Residue changes in a nanobody facing a nuclear transport factor 2 family protein

The target is a nuclear transport factor 2 family protein, and the binder is a nanobody; residues in both are numbered straight along the chains shown.

Target sequence: MIKENDVVKWMEEFRNAWVNKDKDRVLSLFSETKNYYERPFKSATTKEEIQSYWNDIDNLTDITLDYEIYAIENDVACIHWVNKYTYQEKRYHLDGVFMIKFDEFKNCIEFRQWWFME

Starting nanobody sequence: EVQLVESGGGLVQAGDSLRLSCTASGRTSSIATYAWFRQAPGKEREFVSVILPARGRRDYADSVRGRFSISADSAKNTVYLQMNSLKPEDTAVYYCAVSNDGNWYYVEDEDRYGHWGQGTQVTVSS

Structure prediction before any mutation:
């Protein structure tokens, strides 16, 4: 059964990878992922598809990700997050939710996200 | 109002590459999303590719993933479509489209896009 510390560990790895634009570390977090939802109605089932969504993050700077865990139920975590970054001298602000399903080895097997750009 | 001009179409052989450009003019500061669609003779217009430059996100129709690459030069209000390993089934009129919506939903839906170019013909011979 997934516990809060397991989710925090995964989210800290994700946050650090994102903030440092470390695509390889992001992709390793999804190495066991069977369903990756880039957005509602759009899922990827292969590592190549998931990688394609992360290939071009180098244009963003001053990236921050703050999050809080709202719930953990039956190995599914619901996480609210706020992502901020600079692109072409303008500051952007995104508010979103992850729903992450974990397996018994604490790998992400399903990843869903919803977010809105202010 | 925004005007879009596509260029770079032409006649090529299967396996060739071609690069399309689309330049926006007018009220371009509100453009958040650029997309390419295409329409083959006798078929409905279909989604090809999309880019949200301010988020660093790109996506592609499954039929072109791995062969086509979208990019944008926001300073020039220009979007590009690099088309590699072209096949006869890529023959179509290619349309550039833009939206002022910066969100990552329904990006494949034609109704999302408020401004369209007149299209550029790409013909791939076998």
């Amino acid at each position: 059964m997934i516990k809060e510390n397991d989710v925090v560990k995964w989210m800290e790895e994700f946050r650090n990878a994102w903030v440092n634009k470390d695509k390889d570390r992001v992709l390793s977090l999804f190495s066991e992922t069977k369903n990756y939802y880039e957005r509602p109605f759009k899922s990827a089932t292969t590592k190549e598809e998931i990688q394609s969504y992360w290939n071009d993050i180098d244009n963003l700077t001053d990236i921050t990700l703050d999050y809080e865990i709202y719930a953990i139920e039956n190995d599914v975590a619901c996480i609210h997050w706020v992502n901020k970054y600079t692109y072409q001298e303008k500051r952007y602000h995104l508010d979103g939710v992850f729903m992450i399903k974990f397996d018994e080895f604490k790998n992400c097997i399903e990843f869903r996200q919803w977010w809105f750009m202010e | 109002e925004v005007q879009l001009v596509e260029s770079g179409g032409g006649l090529v052989q299967a396996g060739d590459s071609l690069r399309l450009s689309c330049t926006a003019s007018g009220r371009t500061s509100s453009i958040a999303t650029y997309a390419w669609f295409r329409q083959a003779p006798g078929k409905e217009r279909e989604f090809v590719s999309v880019i949200l430059p301010a988020r660093g996100r790109r996506d592609y129709a499954d039929s072109v993933r791995g062969r086509f690459s979208i990019s944008a030069d926001s300073a020039k209000n220009t979007v590009y479509l690099q088309m590699n390993s072209l096949k006869p089934e890529d023959t179509a009129v290619y349309y550039c489209a833009v939206s002022n919506d910066g969100n990552w939903y329904y990006v494949e839906d034609e109704d999302r896009y408020g401004h369209w170019g007149q299209g550029t013909q790409v013909t791939v011979s076998s």

Everything below, structures and outcomes alike, is computed by a structure prediction model; nobody has measured binding.

The first step applies P53V/W104I/Y105S to the starting design, which is the current lead. The triple variant scores far below it, so the starting design stays. Pro53, in CDR2, had rested on the target's Tyr87. In CDR3, Trp104 covered Glu38 and Arg39 and reached Trp115, while Tyr105 lay against Pro40 and Trp115. With all three replaced, the model finds no dependable placement for the nanobody. One likely factor is the loss of tryptophan's large aromatic surface, though the three changes cannot be separated here.

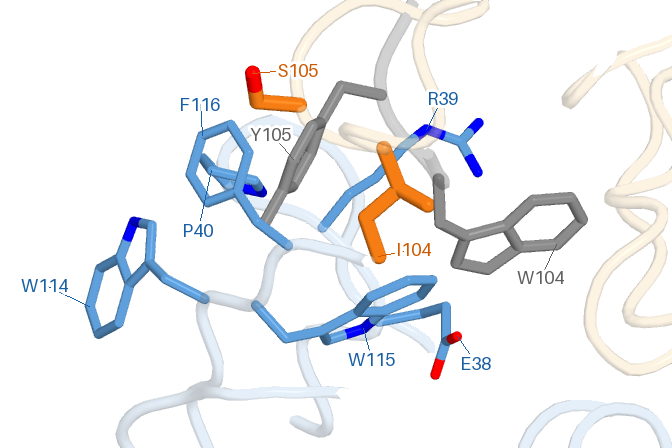
Close-up of W104I/Y105S, with the old side chains gray, the new ones orange and the target's Glu38, Arg39, Pro40 and Trp115 among the residues in blue. Only one of the repeated predictions is pictured each time, with dashes for its possible hydrogen bonds; the description keeps to bonds found in a majority of the models.

Step 2 goes back to the starting design and makes G56K/N103G/Y105D. The predicted effect is strongly negative, and the lead is unchanged. Gly56 in CDR2 only grazed the target's Tyr53 and Asp56. In CDR3, Asn103 lay on Phe116 and its side chain hydrogen-bonded to the backbone of Met117. The variant again has no trustworthy pose. Aspartate puts a negative charge where Tyr105 had set an aromatic ring against Pro40 and Trp115, which may be part of the problem.

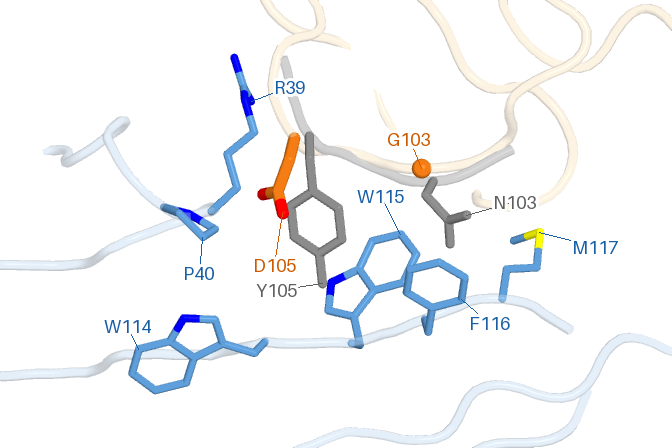
Close-up of N103G/Y105D, the variant laid onto the earlier design's pose, with the target's Pro40, Trp115, Phe116 and Met117 drawn.

Step 3 makes a single change to the starting design, G56L. Predicted affinity is far lower, and the starting design remains the lead. The glycine had made only slight contact with Tyr53 and Asp56 on a target helix; with leucine there, the predicted complex loses its definition. Perhaps this arrangement of the interface has no room for the extra bulk.

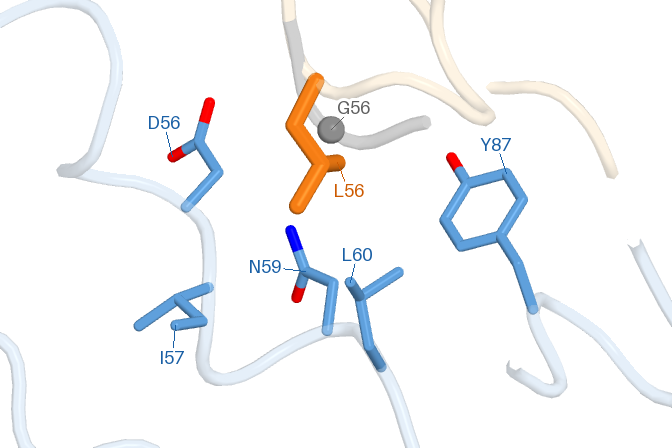
Close-up of G56L, with the target's Asp56, Asn59, Leu60 and Tyr87 among the residues drawn.

Step 4 combines the same G56L with two CDR3 changes, giving G56L/Y105V/R112K. This variant is expected to be a stronger binder than the starting design, and it becomes the current lead. The nanobody shifts on the target. Leu56 now lies across Tyr85, Tyr87 and Tyr92, a nonpolar side chain on an aromatic patch, which plausibly helps. Val105 gives up Trp115 but covers Pro40 and Phe41. Arg57 gains Trp115, and Arg65 gains a hydrogen bond to Ser52, while Pro53 and Ala54 lose their contacts with Tyr87. Residue 112 has no steady target contact before or after. Since G56L alone fared so badly, its value here depends on its companions.

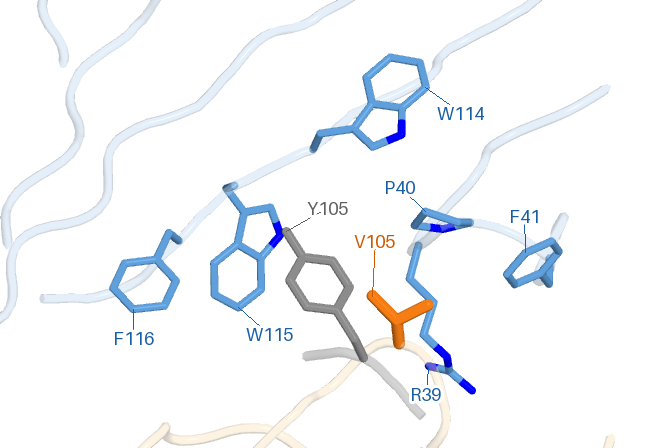
Close-up of Y105V, with the target's Arg39, Pro40, Phe41 and Trp115 among the residues drawn.

Step 5 tries R58K/V105L/E108D on the new lead. All three keep the general character of the residue they replace, yet the variant is expected to be a much weaker binder, and it is dropped. In the lead, Arg58 of CDR2 forms a salt bridge with the target's Asp56, and Glu108 of CDR3 forms one with Arg39. No reliable pose survives the changes. Matching charge and polarity is apparently not enough, and size or reach may matter too.

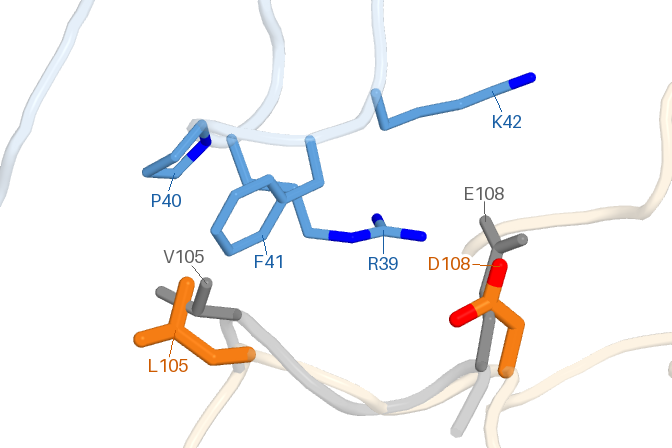
Close-up of V105L/E108D, with the target's Arg39, Pro40, Phe41 and Lys42 drawn.

Step 6 isolates W104I in CDR3. The variant scores below the current lead, which is kept. Trp104 had hydrogen-bonded to Glu38 and lain over Glu38 and Arg39; Ile104 has no lasting contact with the target. The pose also slides: Leu56 leaves Tyr85 and Tyr87, and Pro53 and Ala54 regain Tyr87. Isoleucine is nonpolar but has neither the aromatic surface nor the hydrogen-bonding group of tryptophan, a likely reason for the drop.

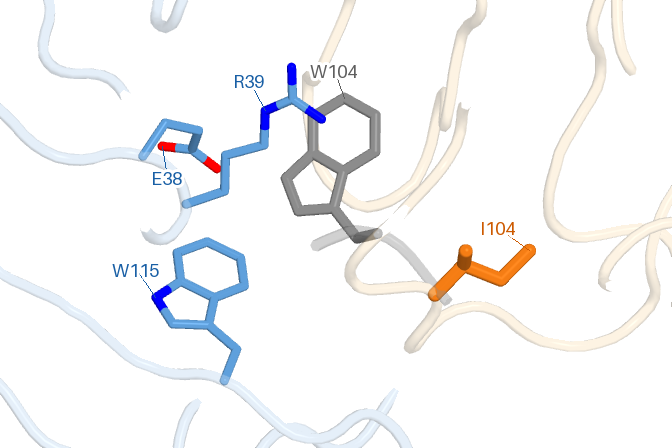
Close-up of W104I, with the target's Glu38, Arg39 and Trp115 drawn.

Step 7 makes L56T/R57Q/E108Q, and the change is expected to hurt badly. The lead stands. Leu56 had covered three target tyrosines, Arg57 had lain on Trp115, and Glu108 had paired with Arg39. The model cannot place the variant with any assurance. Glutamine has no charge, so it cannot keep the salt bridge to Arg39, and that may contribute alongside the more polar residue at 56.

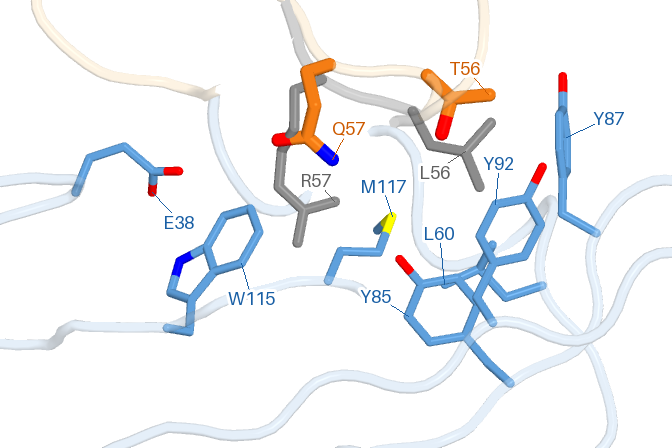
Close-up of L56T/R57Q, the variant laid onto the earlier design's pose, with the target's Glu38, Tyr85, Tyr87, Tyr92 and Trp115 among the residues drawn.

Step 8 turns to neighboring CDR3 residues with G102S/N103D. Predicted affinity is higher, and this variant becomes the current lead. Neither residue has a steady contact with the target, before or after, so the contacts give no explanation for the gain.

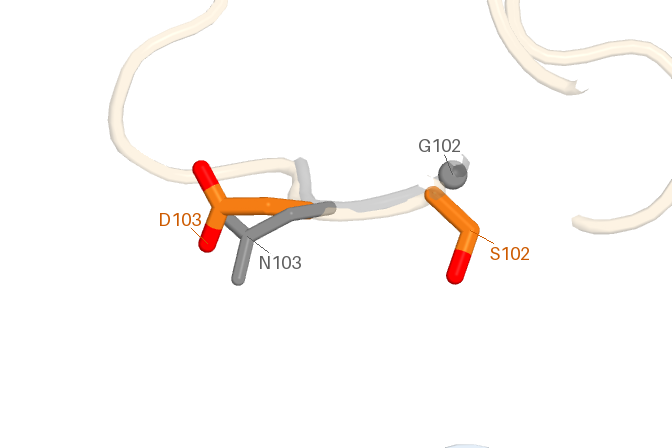
Close-up of G102S/N103D, where no target residue is close enough to be drawn.

Step 9 applies R57S/V107Y, one change in CDR2 and one in CDR3. The result scores far below the lead and is set aside, although both new residues find partners: Ser57 hydrogen-bonds to Glu38, and Tyr107 bonds to and covers Arg39. The pose shifts, however. Asp59 loses its hydrogen bond and packing with Tyr53, and Leu56 leaves Tyr92. The new contacts probably do not repay those losses.

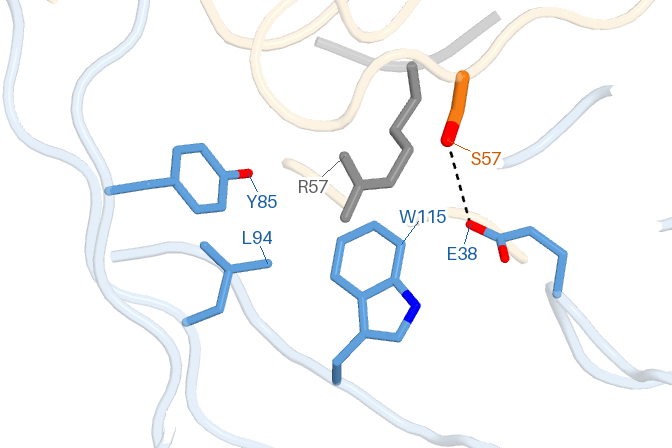
Close-up of R57S, with the target's Glu38, Tyr85, Leu94 and Trp115 drawn.

Step 10 is a single CDR2 change, R55G. The predicted effect is positive, and the variant becomes the current lead. Arg55 had only brushed Trp115, Phe116 and Met117, whereas Gly55 makes a backbone hydrogen bond to Tyr85. Nearby, Leu56 trades Tyr92 for Asp56 and Asn59, and Trp104 no longer packs on Glu38. A likely reason for the gain is that a charged side chain had little to pair with beside these largely nonpolar residues.

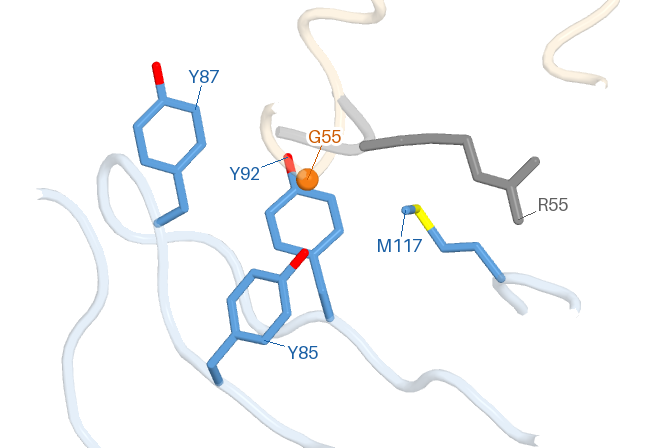
Close-up of R55G, the old binder laid onto the new pose, with the target's Tyr85, Tyr87, Tyr92 and Met117 drawn.

Step 11 makes S99D/N100L in CDR3. The variant is expected to bind less well than the lead, which is retained. Neither position touches the target steadily in either version, so the contacts do not account for the drop.

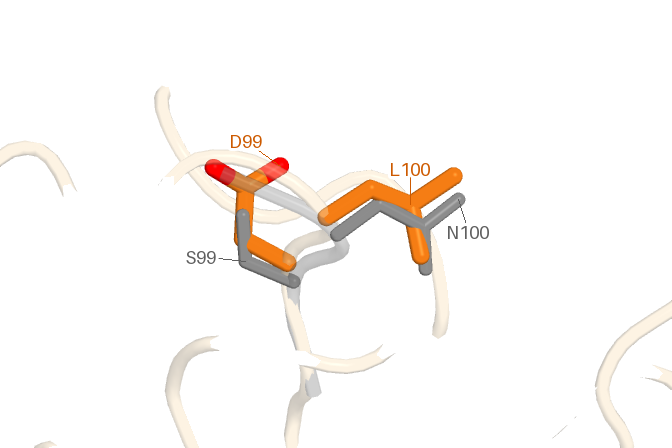
Close-up of S99D/N100L, where no target residue is close enough to be drawn.

Step 12 tests G55R/L56G/E108D, restoring the starting residues at 55 and 56. Predicted affinity falls a long way, and the lead does not change. Gly55 had bonded to Tyr85 through its backbone, and Leu56 had rested on Asp56, Asn59 and Tyr87. No convincing pose emerges for the variant. Glycine has no side chain to replace leucine's nonpolar contact, one probable cost among the three changes.

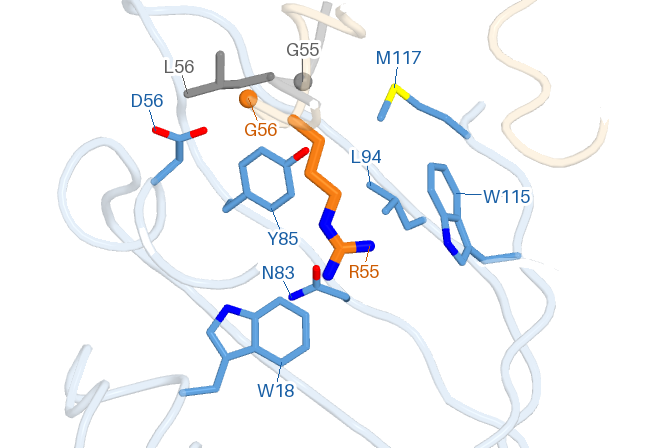
Close-up of G55R/L56G, with the target's Asp56, Tyr85, Trp115 and Met117 among the residues drawn.

Step 13 trims two CDR3 side chains with V105A/Y106S. The pair scores below the current lead and is not kept. Val105 had covered Pro40 and Phe41, and Tyr106 had also lain on Phe41. Ala105 keeps only Pro40, and Ser106 holds nothing steadily. The likely reason is the lost nonpolar and aromatic cover over Phe41.

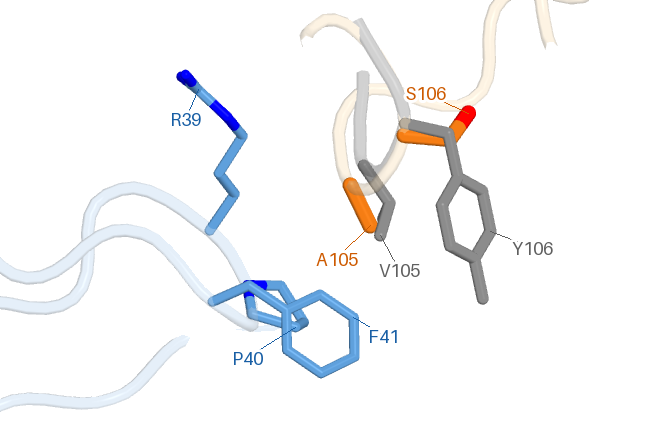
Close-up of V105A/Y106S, with the target's Arg39, Pro40 and Phe41 drawn.

Step 14 enlarges three side chains with G55Y/L56F/V105I. It is expected to be a much weaker binder, so the lead holds. Yet Tyr55 lies on Trp115 and Met117, Phe56 touches Asp56, Leu60 and Tyr87, and Ile105 keeps Pro40 and Phe41. The backbone hydrogen bond from residue 55 to Tyr85 is gone, but the contacts alone do not explain so large a fall.

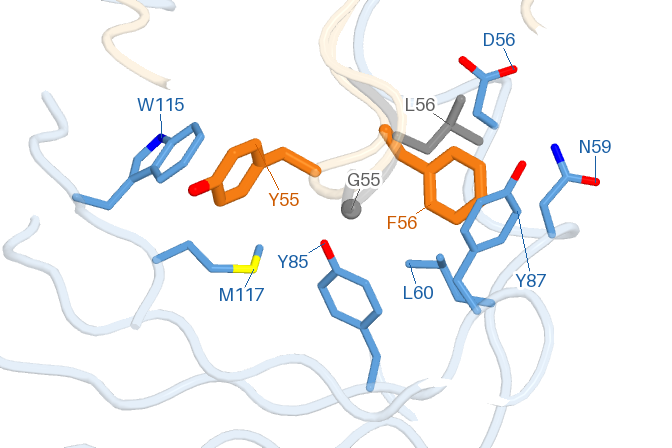
Close-up of G55Y/L56F, with the target's Asp56, Tyr85, Tyr87, Trp115 and Met117 among the residues drawn.

Step 15 makes G55D/Y106H. The predicted effect is strongly negative, and the variant is rejected. Asp55 keeps the backbone hydrogen bond to Tyr85 and also sits against Met117, while His106 no longer holds Phe41. A negative charge against nonpolar methionine is a poor match and may contribute, as may the missing contact at Phe41.

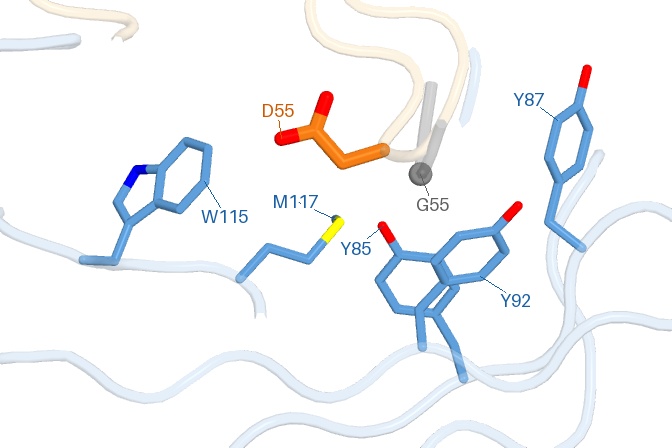
Close-up of G55D, with the target's Tyr85, Tyr87, Tyr92, Trp115 and Met117 drawn.

Step 16 makes L56M/Y106L, two nonpolar replacements. They are expected to hurt severely, and the lead is unchanged. Leu56 had lain on Asp56, Asn59 and Tyr87, and Tyr106 on Phe41; the variant's position on the target is left uncertain. Leucine at 106 has no aromatic ring to set against Phe41, which may be one cost.

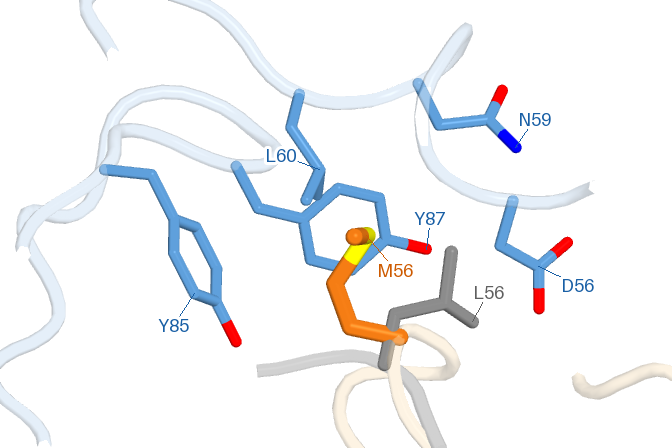
Close-up of L56M, the variant laid onto the earlier design's pose, with the target's Asp56, Asn59, Leu60, Tyr85 and Tyr87 drawn.

Step 17 makes A54M/D59I/Y106L. The variant scores far below the lead and goes no further. Ala54 had barely met Tyr92 and Met117, but Asp59 had formed a salt bridge with Arg39 and a hydrogen bond to Tyr53. The predicted pose is no longer dependable. Isoleucine has no charge to offer Arg39, a probable contributor within this trio.

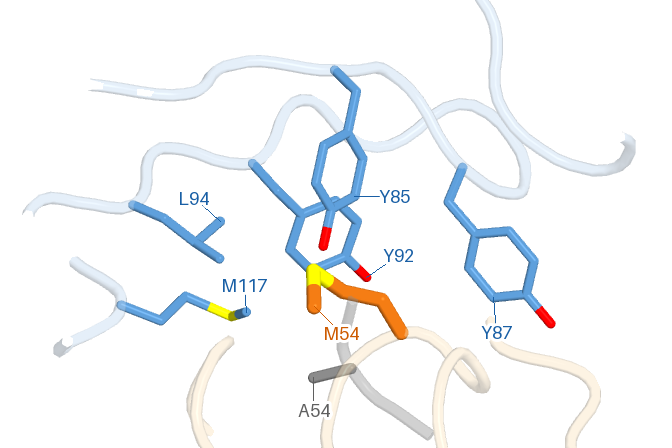
Close-up of A54M, with the target's Tyr85, Tyr87, Tyr92, Leu94 and Met117 drawn.

Step 18 makes R58T/E108D/D109E. Predicted affinity is much lower, and the lead from step 10 stays in place. Thr58 only skims Ser52, Tyr53 and Asp56, where Arg58 had a salt bridge with Asp56. Asp108 hardly meets Arg39, and residue 109 has no steady contact in either version. Leu56 gains Leu60, but the weakening of two charge pairs probably outweighs that.

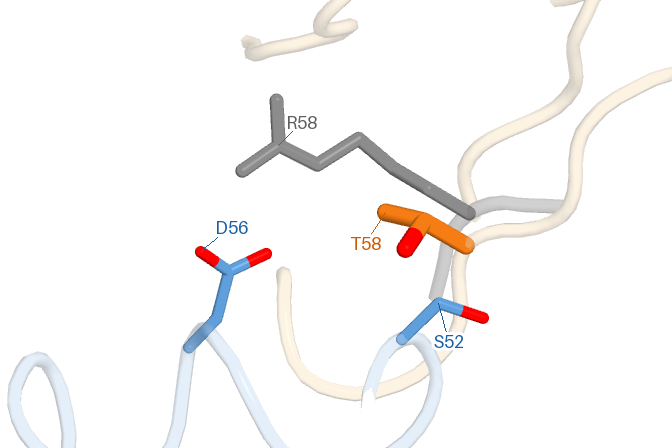
Close-up of R58T, with the target's Ser52 and Asp56 drawn.

The best design overall is therefore the one from step 10, carrying R55G/G56L/G102S/N103D/Y105V/R112K. It is predicted to bind far more strongly than the starting design.

Best nanobody sequence: EVQLVESGGGLVQAGDSLRLSCTASGRTSSIATYAWFRQAPGKEREFVSVILPAGLRRDYADSVRGRFSISADSAKNTVYLQMNSLKPEDTAVYYCAVSNDSDWVYVEDEDKYGHWGQGTQVTVSS

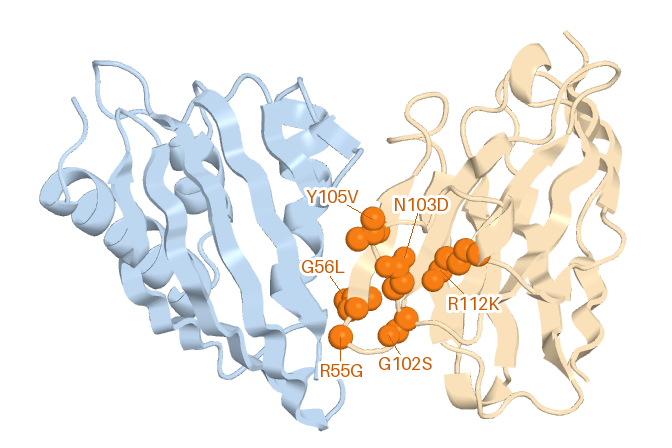
The whole complex, with the target pale blue, the nanobody pale orange and the side chains that differ from the start shown as orange spheres.

What does this target want from a binder? The predictions favor a nonpolar CDR2 tip set between charged anchors. At 55, glycine is preferred: replacing arginine with it helped by itself, and arginine, tyrosine and aspartate all did badly there, though always in company. At 56, leucine suits the surface around Tyr87, but only in the right setting, since it failed alone in the starting design. Threonine, glycine, phenylalanine and methionine there all belonged to losing combinations.

The charged positions should match the target's charges. Arg58 faces Asp56, while Asp59 and Glu108 face Arg39. Every variant that altered one of them fell far behind, including those with the shorter aspartate at 108, but none was tested alone. Arg57, which reaches Tyr85 and Trp115, also looks worth keeping, with the same caution.

In CDR3, Trp104 has the clearest support, because changing it alone lowered the prediction. It offers aromatic surface to Arg39 and Trp115 and a hydrogen bond to Glu38. Val105 and Tyr106 cover the loop at Pro40 and Phe41, where a compact nonpolar residue and an aromatic one seem to fit; serine or aspartate at 105, and serine, histidine or leucine at 106, appeared only in variants that lost.

Finally, residues that do not touch the target still count. Changes at 102 and 103 helped and changes at 99 and 100 hurt, for reasons the contacts do not show. The predictions advise against putting charge at 55 or polar groups at 105, and against assuming that a similar residue, or one that gains a new contact, will be tolerated.